Substitutions in a nanobody directed at a bacterial tyrosine phosphatase

The surface covered by the nanobody (VHH) was a patch of helices and adjoining loops on protein-tyrosine-phosphatase from Pelistega ratti, mixing charged, polar and aromatic side chains. All structures and binding outcomes described here were computational predictions, and none came from an assay.

Target sequence: MGGICRPPSAVGVLRHLVQEAGLQDHIKIDCAATHDYHIGEPPDGRAQFVSRKHGYDISDIRTRLITLEDIKEFDLILAMSWETLSFLQQMAPRKEYHKLMLLMRYANDYEEATVPDPYYGGVDAFFKMLDYLEDACQGMFEVISKRVTQYQPLSSS

Starting binder sequence: QVQLVESGGGLVQAGGSLRLSCAASGRDDSIRYYGWFRQAQGKEREFVATIKWRSGRTYYTNSVKGRFTISRDDATNTVYLQMNSLKPEDTAIYYCAAVTKYIPNGRLRPSDVDYWGQGTQVTVSS

Structure prediction before any mutation:
Amino acid sequence: MGGICRPPSAVGVLRHLVQEAGLQDHIKIDCAATHDYHIGEPPDGRAQFVSRKHGYDISDIRTRLITLEDIKEFDLILAMSWETLSFLQQMAPRKEYHKLMLLMRYANDYEEATVPDPYYGGVDAFFKMLDYLEDACQGMFEVISKRVTQYQPLSSS
Amino acid sequence: QVQLVESGGGLVQAGGSLRLSCAASGRDDSIRYYGWFRQAQGKEREFVATIKWRSGRTYYTNSVKGRFTISRDDATNTVYLQMNSLKPEDTAIYYCAAVTKYIPNGRLRPSDVDYWGQGTQVTVSS
């Protein structure tokens, strides 16, 4: 919703996986918010703290609104909640719907369809969020890394 | 900042069972895995089992699958290793381990470990 907790944390995880695989020149990663509550703000300080404890630096990320140009430009648009997915479906042209999906669809350990929102929780809620993101991002990365090594023009979210 | 204390080791005849405990004291919320390693005399420390703390997913080395079960008790910050159908080749010092690093396949190496216990001896007589 506001884009300061879950989206920048997911970017942190994915950037790490891409760097570890040496694919940083082949995969573009970004995040955006569906609402303008926090535009231009850095990630939530609790999200930054737990990310740093797990080896991710997300301090450079600033919240921006999702645009139609993003939907056209990126190959994959991943929502972390049903509300966000619904918003994207209302916004996007029907021909782009194949790009829109829930991130947790790629998870191996967790069966939930969405990433828990940690905003009103304590530090443990943020570690829980990050664990869900790591699971789903690892699963997604396994899929996209195969595509990148087969097709050089592929872009990623 | 985290201390790991193993207990439950001892002497047991082949085919017997033991349950090892690892009590974790202190805090490191970045810990992702707890696990067990073992080291037989004259050999390198080897991976036995891992539990991913928050999800409960478990991983085992092939030689112990079906015989050993790793589990946790969140209320007491304790990790267990139930060892059934013990064989003389299971004789070793067993070490509890805690890992903060993300290891997707759960297969830990000694170099991945951030916190070690002091070890508990398990001896299986033929």

Residues were numbered sequentially along each chain, not by an antibody scheme. In the starting model, the binder's CDR1 lay against target H54, F127 and E134. CDR2 reached target N108, D109, Y110, D124, F127 and D131, and CDR3 rested on target E134 and Q138. Each candidate introduced binder substitutions into the running best, initially the starting design, and was compared with it.

Candidate 1. Y102L/P110E changed CDR3, where Y102 packed against target E134 and Q138 and P110 had no steady contact. The variant was predicted to bind better and became the running best. In a shifted pose, L102 kept both contacts, reached target L17 and formed a backbone hydrogen bond to target H16, while E110 stayed free. Leucine may have fitted more easily beside the hydrophobic L17, although the two substitutions were not separated.

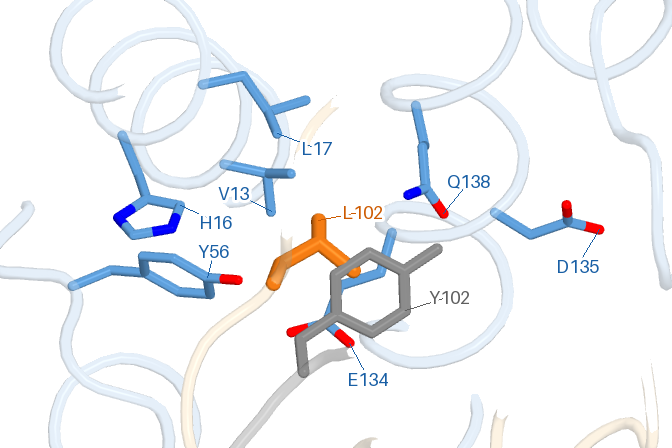
Y102L near target H16, L17, E134 and Q138, with the old side chain gray, the new one orange and target residues blue. Only one of the repeated predictions is pictured each time, with dashes for its possible hydrogen bonds; a bond that most other predictions lack is treated as absent in the text.

Candidate 2. S55T/R57I altered CDR2, where S55 hydrogen-bonded to target D109 and R57 lay against target N108. The computed verdict was a severely impaired binder. No reliable pose emerged. Two β-branched side chains, one of them nonpolar, may have been poorly suited to this polar, acidic loop.

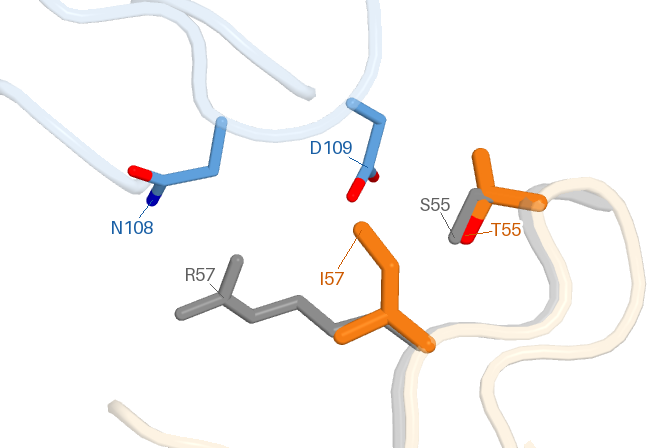
S55T/R57I overlaid in a shared pose beside target N108 and D109.

Candidate 3. R54H/K101R replaced a CDR2 arginine that bonded to target Y110 and D131, and a CDR3 lysine that touched target H16 and formed a salt bridge with target E20. The predicted outcome was a loss of affinity. The model could not place the binder with confidence, leaving the cause open. Both substitutions changed side-chain shape, but only R54H removed a charge.

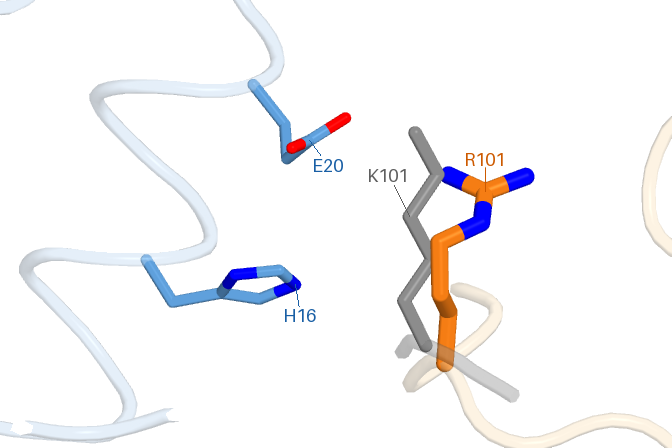
K101R beside target H16 and E20.

Candidate 4. Y33T/R57K changed Y33 in CDR1, which hydrogen-bonded to target Q138, and R57, which contacted target N108. The change seemed to hurt predicted binding, and the pose became uncertain. Threonine has less reach than tyrosine and lysine lacks arginine's flat guanidinium group, so either could have contributed.

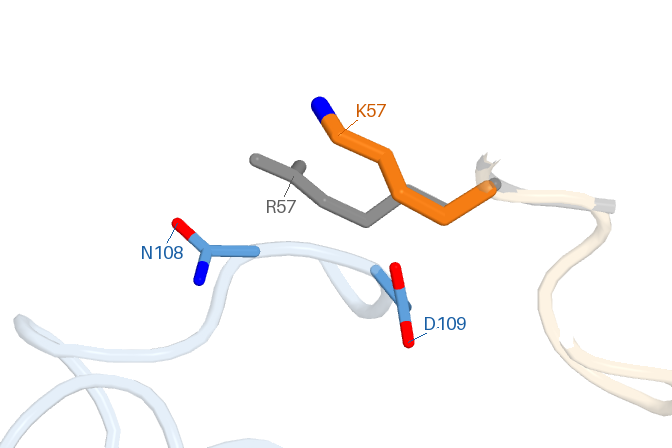
R57K overlaid in a shared pose near target N108 and D109.

Candidate 5. Y33R/R54Y replaced the binder's hydrogen-bond partner for target Q138 and the arginine that engaged target Y110 and D131. Checked in silico, it looked like an upgrade and became the running best. R33 made no steady contact, whereas Y54 packed against target F127 and D131. Binder D29, S55 and R57 also gained contacts with target F127, Y110 and D109, respectively. Nonpolar packing on F127 may have offset the lost salt bridge.

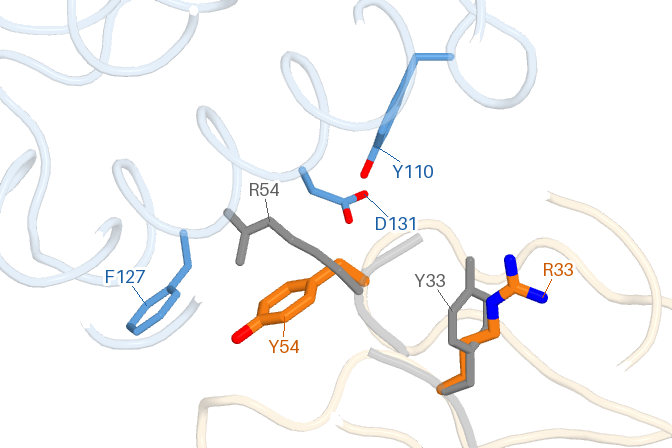
Y33R/R54Y overlaid in a shared pose, with target Y110, F127 and D131.

Candidate 6. In R32N/N105G, the original CDR1 arginine hydrogen-bonded to target H54 and Y56 and formed a salt bridge with target E134, while N105 in CDR3 only grazed target N108 and Q138. With these substitutions, predicted binding was sharply reduced, and no dependable pose was found. A short, neutral asparagine probably could not reproduce the arginine's network, though glycine may also have loosened CDR3.

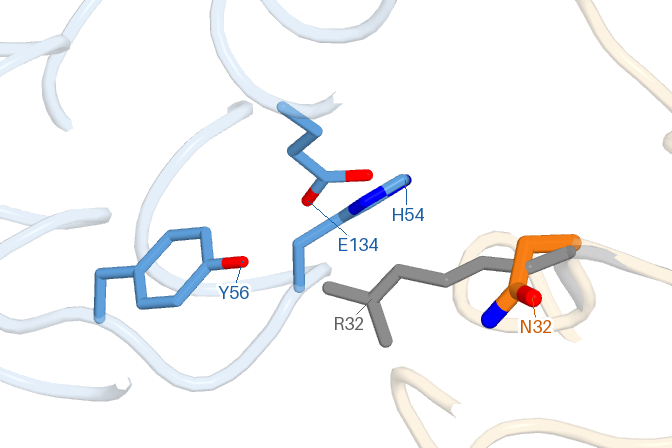
R32N overlaid in a shared pose among target H54, Y56 and E134.

Candidate 7. S30A/N105S altered two peripheral residues: S30 in CDR1 brushed target K53 and H54, and N105 brushed target N108 and Q138. The variant was predicted to bind worse and was dropped. A30 packed against target K53, and S105 had no steady contact. Binder L102 lost target L17 and binder I103 lost its backbone hydrogen bond to target Q138, suggesting that CDR3 had been unseated.

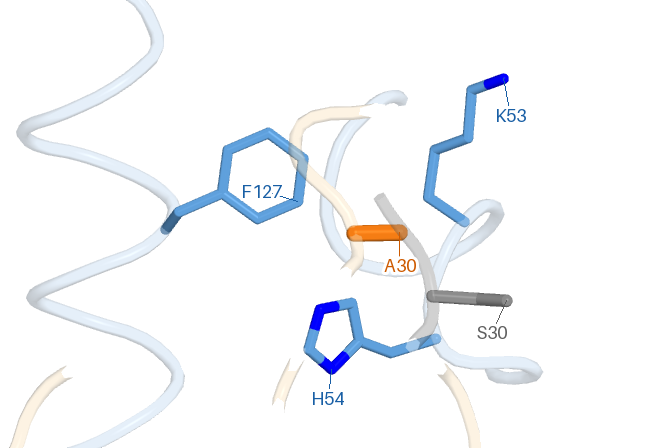
S30A near target K53, H54 and F127.

Candidate 8. R32D/L102Y changed the arginine linking target H54, Y56 and E134 and the leucine resting on target L17, E134 and Q138. The modelled verdict was a greatly impaired binder, with no credible pose. Aspartate would be expected to repel E134. Tyrosine at 102 had been accommodated in the starting design, making the charge reversal the likelier main cause.

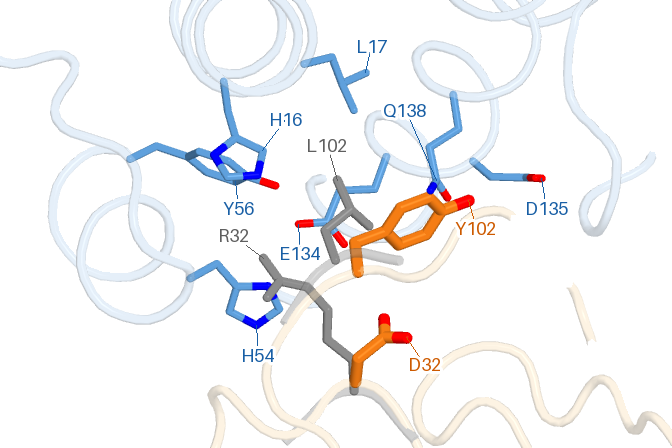
R32D/L102Y overlaid in a shared pose, with target L17, H54, Y56, E134 and Q138.

Candidate 9. Y54F/S55T modified Y54, packed against target F127 and D131, and S55, which hydrogen-bonded to target D109 and touched target Y110. A large loss of affinity was predicted, and the binder could not be placed reliably. The result echoed candidate 2, which also contained S55T. Threonine's extra methyl group may have crowded the loop, although it was never tested alone.

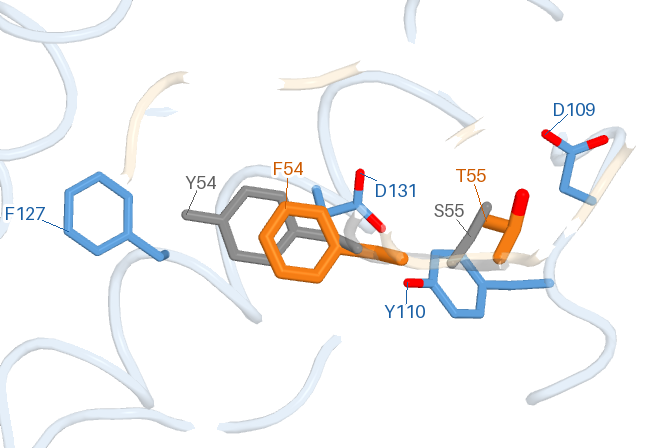
Y54F/S55T beside target D109, Y110, F127 and D131.

Candidate 10. K52T/Y54R replaced the CDR2 lysine paired with target D109 and the tyrosine on target F127 and D131. The change appeared to hurt binding in the model. T52 made no steady contact, and R54 took up a salt bridge to D109 in a shifted pose. Binder R57 and K101 gained salt bridges, but binder R32 lost its packing and backbone bond with target H54. The new charge pairs apparently did not compensate.

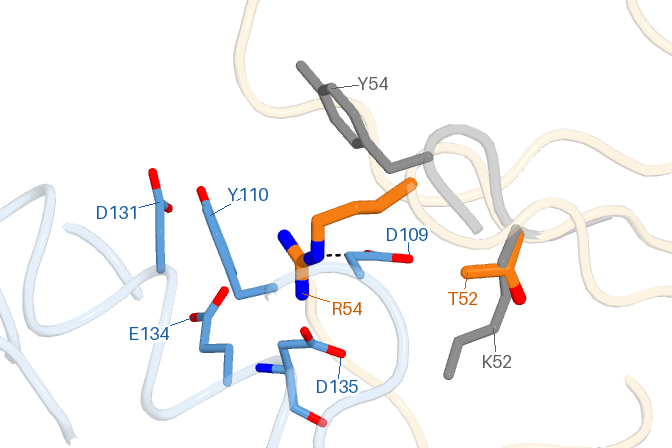
K52T/Y54R overlaid in a shared pose near target D109, D131 and D135.

Candidate 11. Y54M/D114S changed the tyrosine on target F127 and D131 and a CDR3 aspartate with no steady contact. Computationally, it looked like an upgrade and became the running best. M54 kept the same partners, S114 remained free, and binder D29 gained packing against target K53. Flexible methionine may have fitted well, but removing a negative charge could also have helped, and the contacts did not distinguish these explanations.

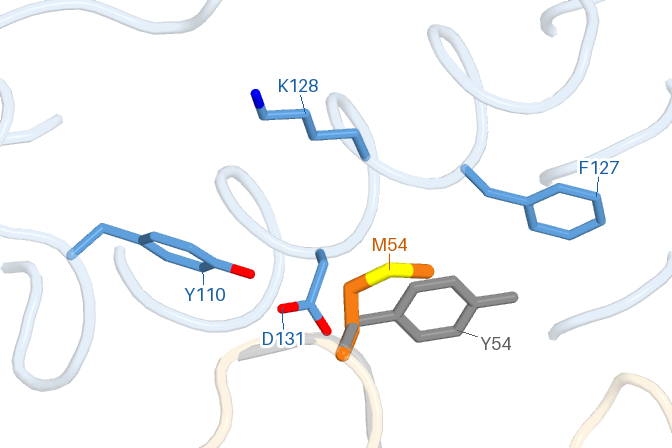
Y54M near target F127, K128 and D131.

Candidate 12. M54Y/R109E replaced the methionine on target F127 and D131 and a CDR3 arginine that had no steady partner. With both applied, predicted binding was roughly maintained, and the running best stood. Y54 made the same contacts and E109 made none, while binder D29 lost target K53. Either side chain therefore seemed workable at 54 in this setting, unless the two substitutions offset each other.

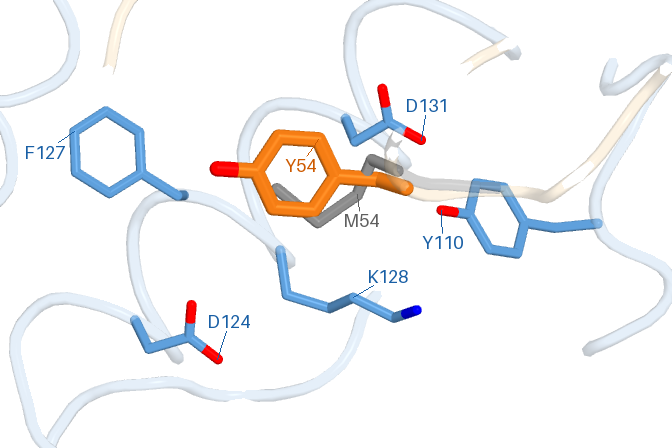
M54Y with target Y110, F127, K128 and D131.

Candidate 13. R27D/M54Y altered a CDR1 arginine without steady target contact and, again, the methionine on target F127 and D131. The variant was predicted to bind worse and was discarded. D27 remained free, and the contact changes matched those of candidate 12, so they did not explain the difference. An indirect effect of the charge reversal on CDR1 was possible.

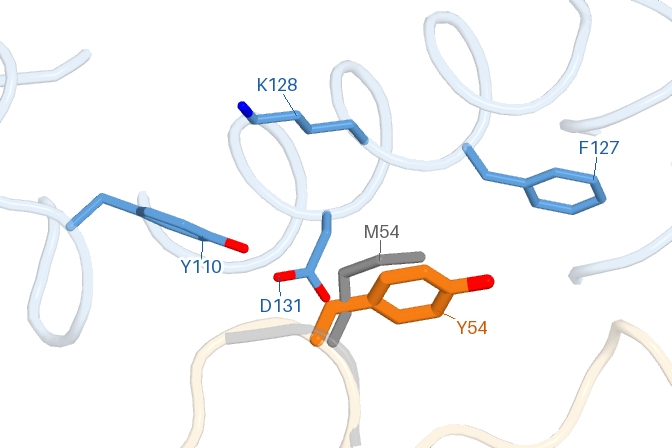
M54Y beside target F127, K128 and D131.

Candidate 14. D29H/S30W changed adjacent CDR1 residues, of which D29 packed against target K53 and S30 only skimmed it. The computed verdict was an improved binder, which became the running best. H29 made little contact, but W30 packed against target K53, H54 and F127. It also formed a backbone-to-backbone hydrogen bond with K53 and a hydrogen bond to H54, while binder R32 lost one bond to H54. The large indole probably covered surface that serine could not reach.

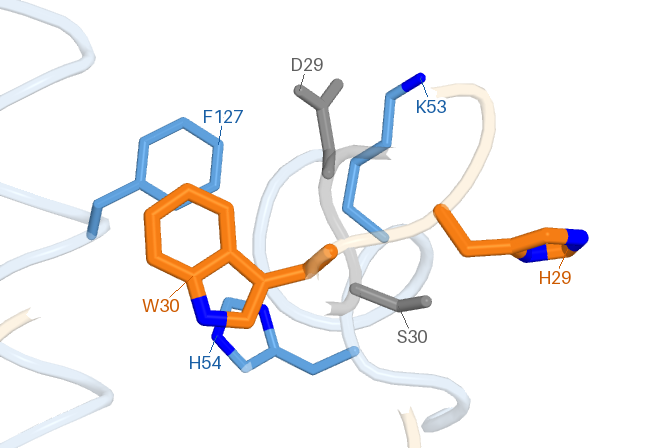
D29H/S30W near target K53, H54 and F127.

Candidate 15. M54Y/I103L replaced M54, which now touched target F127, K128 and D131, and I103 in CDR3, whose backbone hydrogen-bonded to target Q138. The predicted outcome was a large loss of affinity. L103 kept that bond, but Y54 did not contact K128, and binder W30 lost its hydrogen bonds to target K53 and H54 and its packing on H54. Tyrosine and tryptophan may have competed for room around F127, though I103L could also have contributed.

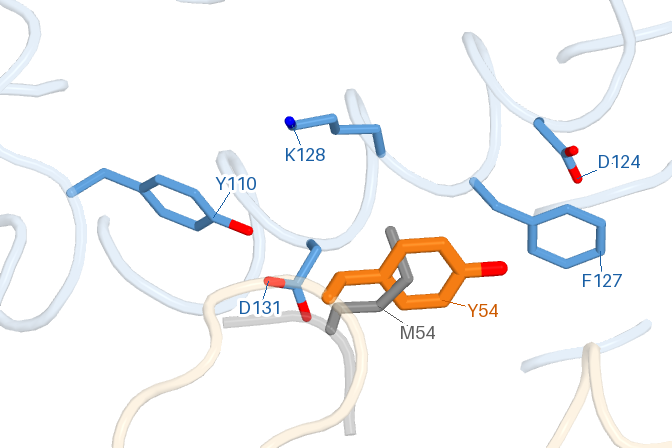
M54Y among target D124, F127, K128 and D131.

Candidate 16. R57N/L102Y changed R57, which bonded to the backbone of target N108 and formed a salt bridge with target D109, and L102, which lay on target L17, E134 and Q138. The change seemed to hurt predicted binding severely, and no convincing pose remained. Asparagine could not supply the salt bridge, and tyrosine may have fitted less well beside L17.

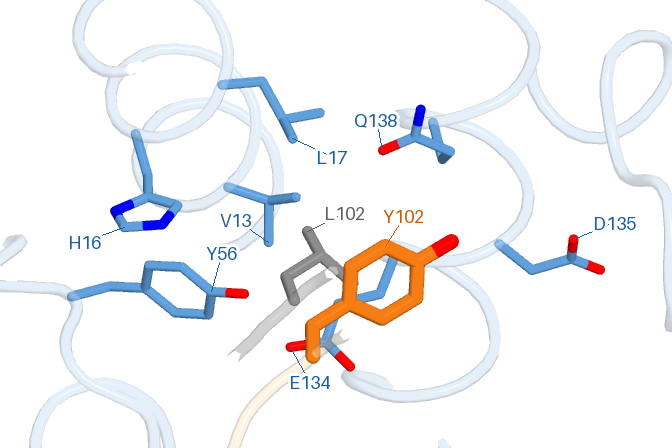
L102Y near target H16, L17, E134 and Q138.

Candidate 17. W30S/I103L replaced the tryptophan spanning target K53, H54 and F127 and the isoleucine whose backbone bonded to target Q138. Checked in silico, it looked like a downgrade. S30 only grazed K53 and H54, while L103 kept its bond. Binder H29 and R32 gained hydrogen bonds to target H54, but these apparently did not replace the indole's packing. A cost from I103L could not be excluded.

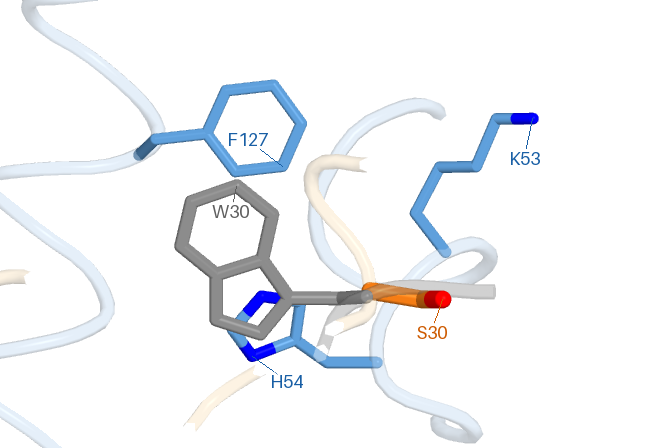
W30S beside target K53, H54 and F127.

Candidate 14 was the best design overall, carrying D29H/S30W/Y33R/R54M/Y102L/P110E/D114S relative to the start. It was predicted to bind far better than the starting design, with moderate confidence in the modelled interface.

Final binder sequence: QVQLVESGGGLVQAGGSLRLSCAASGRDHWIRRYGWFRQAQGKEREFVATIKWMSGRTYYTNSVKGRFTISRDDATNTVYLQMNSLKPEDTAIYYCAAVTKLIPNGRLRESDVSYWGQGTQVTVSS

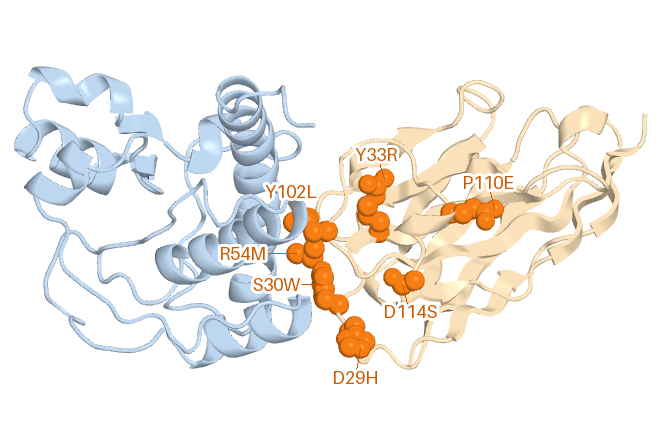
The final complex, with the target pale blue, the binder pale orange and side chains differing from the start as orange spheres.

Because substitutions came in pairs, preferences at single positions remained inferences. In CDR1, the predictions favored a large aromatic residue at binder position 30 against target K53, H54 and F127, and arginine at 32 to link target H54, Y56 and E134. In CDR2, they favored K52, a small serine at 55 and R57 around the acidic target D109. Binder position 54 appeared to suit an uncharged side chain packed on target F127 and D131, with methionine preferred once W30 was present. In CDR3, they favored leucine at 102 against target L17, E134 and Q138, and retaining I103, whose backbone bonded to Q138.

The predictions argued against replacing binder R32, K52 or R57, introducing threonine at 55, restoring tyrosine at 102, or combining Y54 with W30. Overall, they favored a binder that paired basic side chains with target D109 and E134 and placed well-fitted nonpolar ones against target F127 and L17.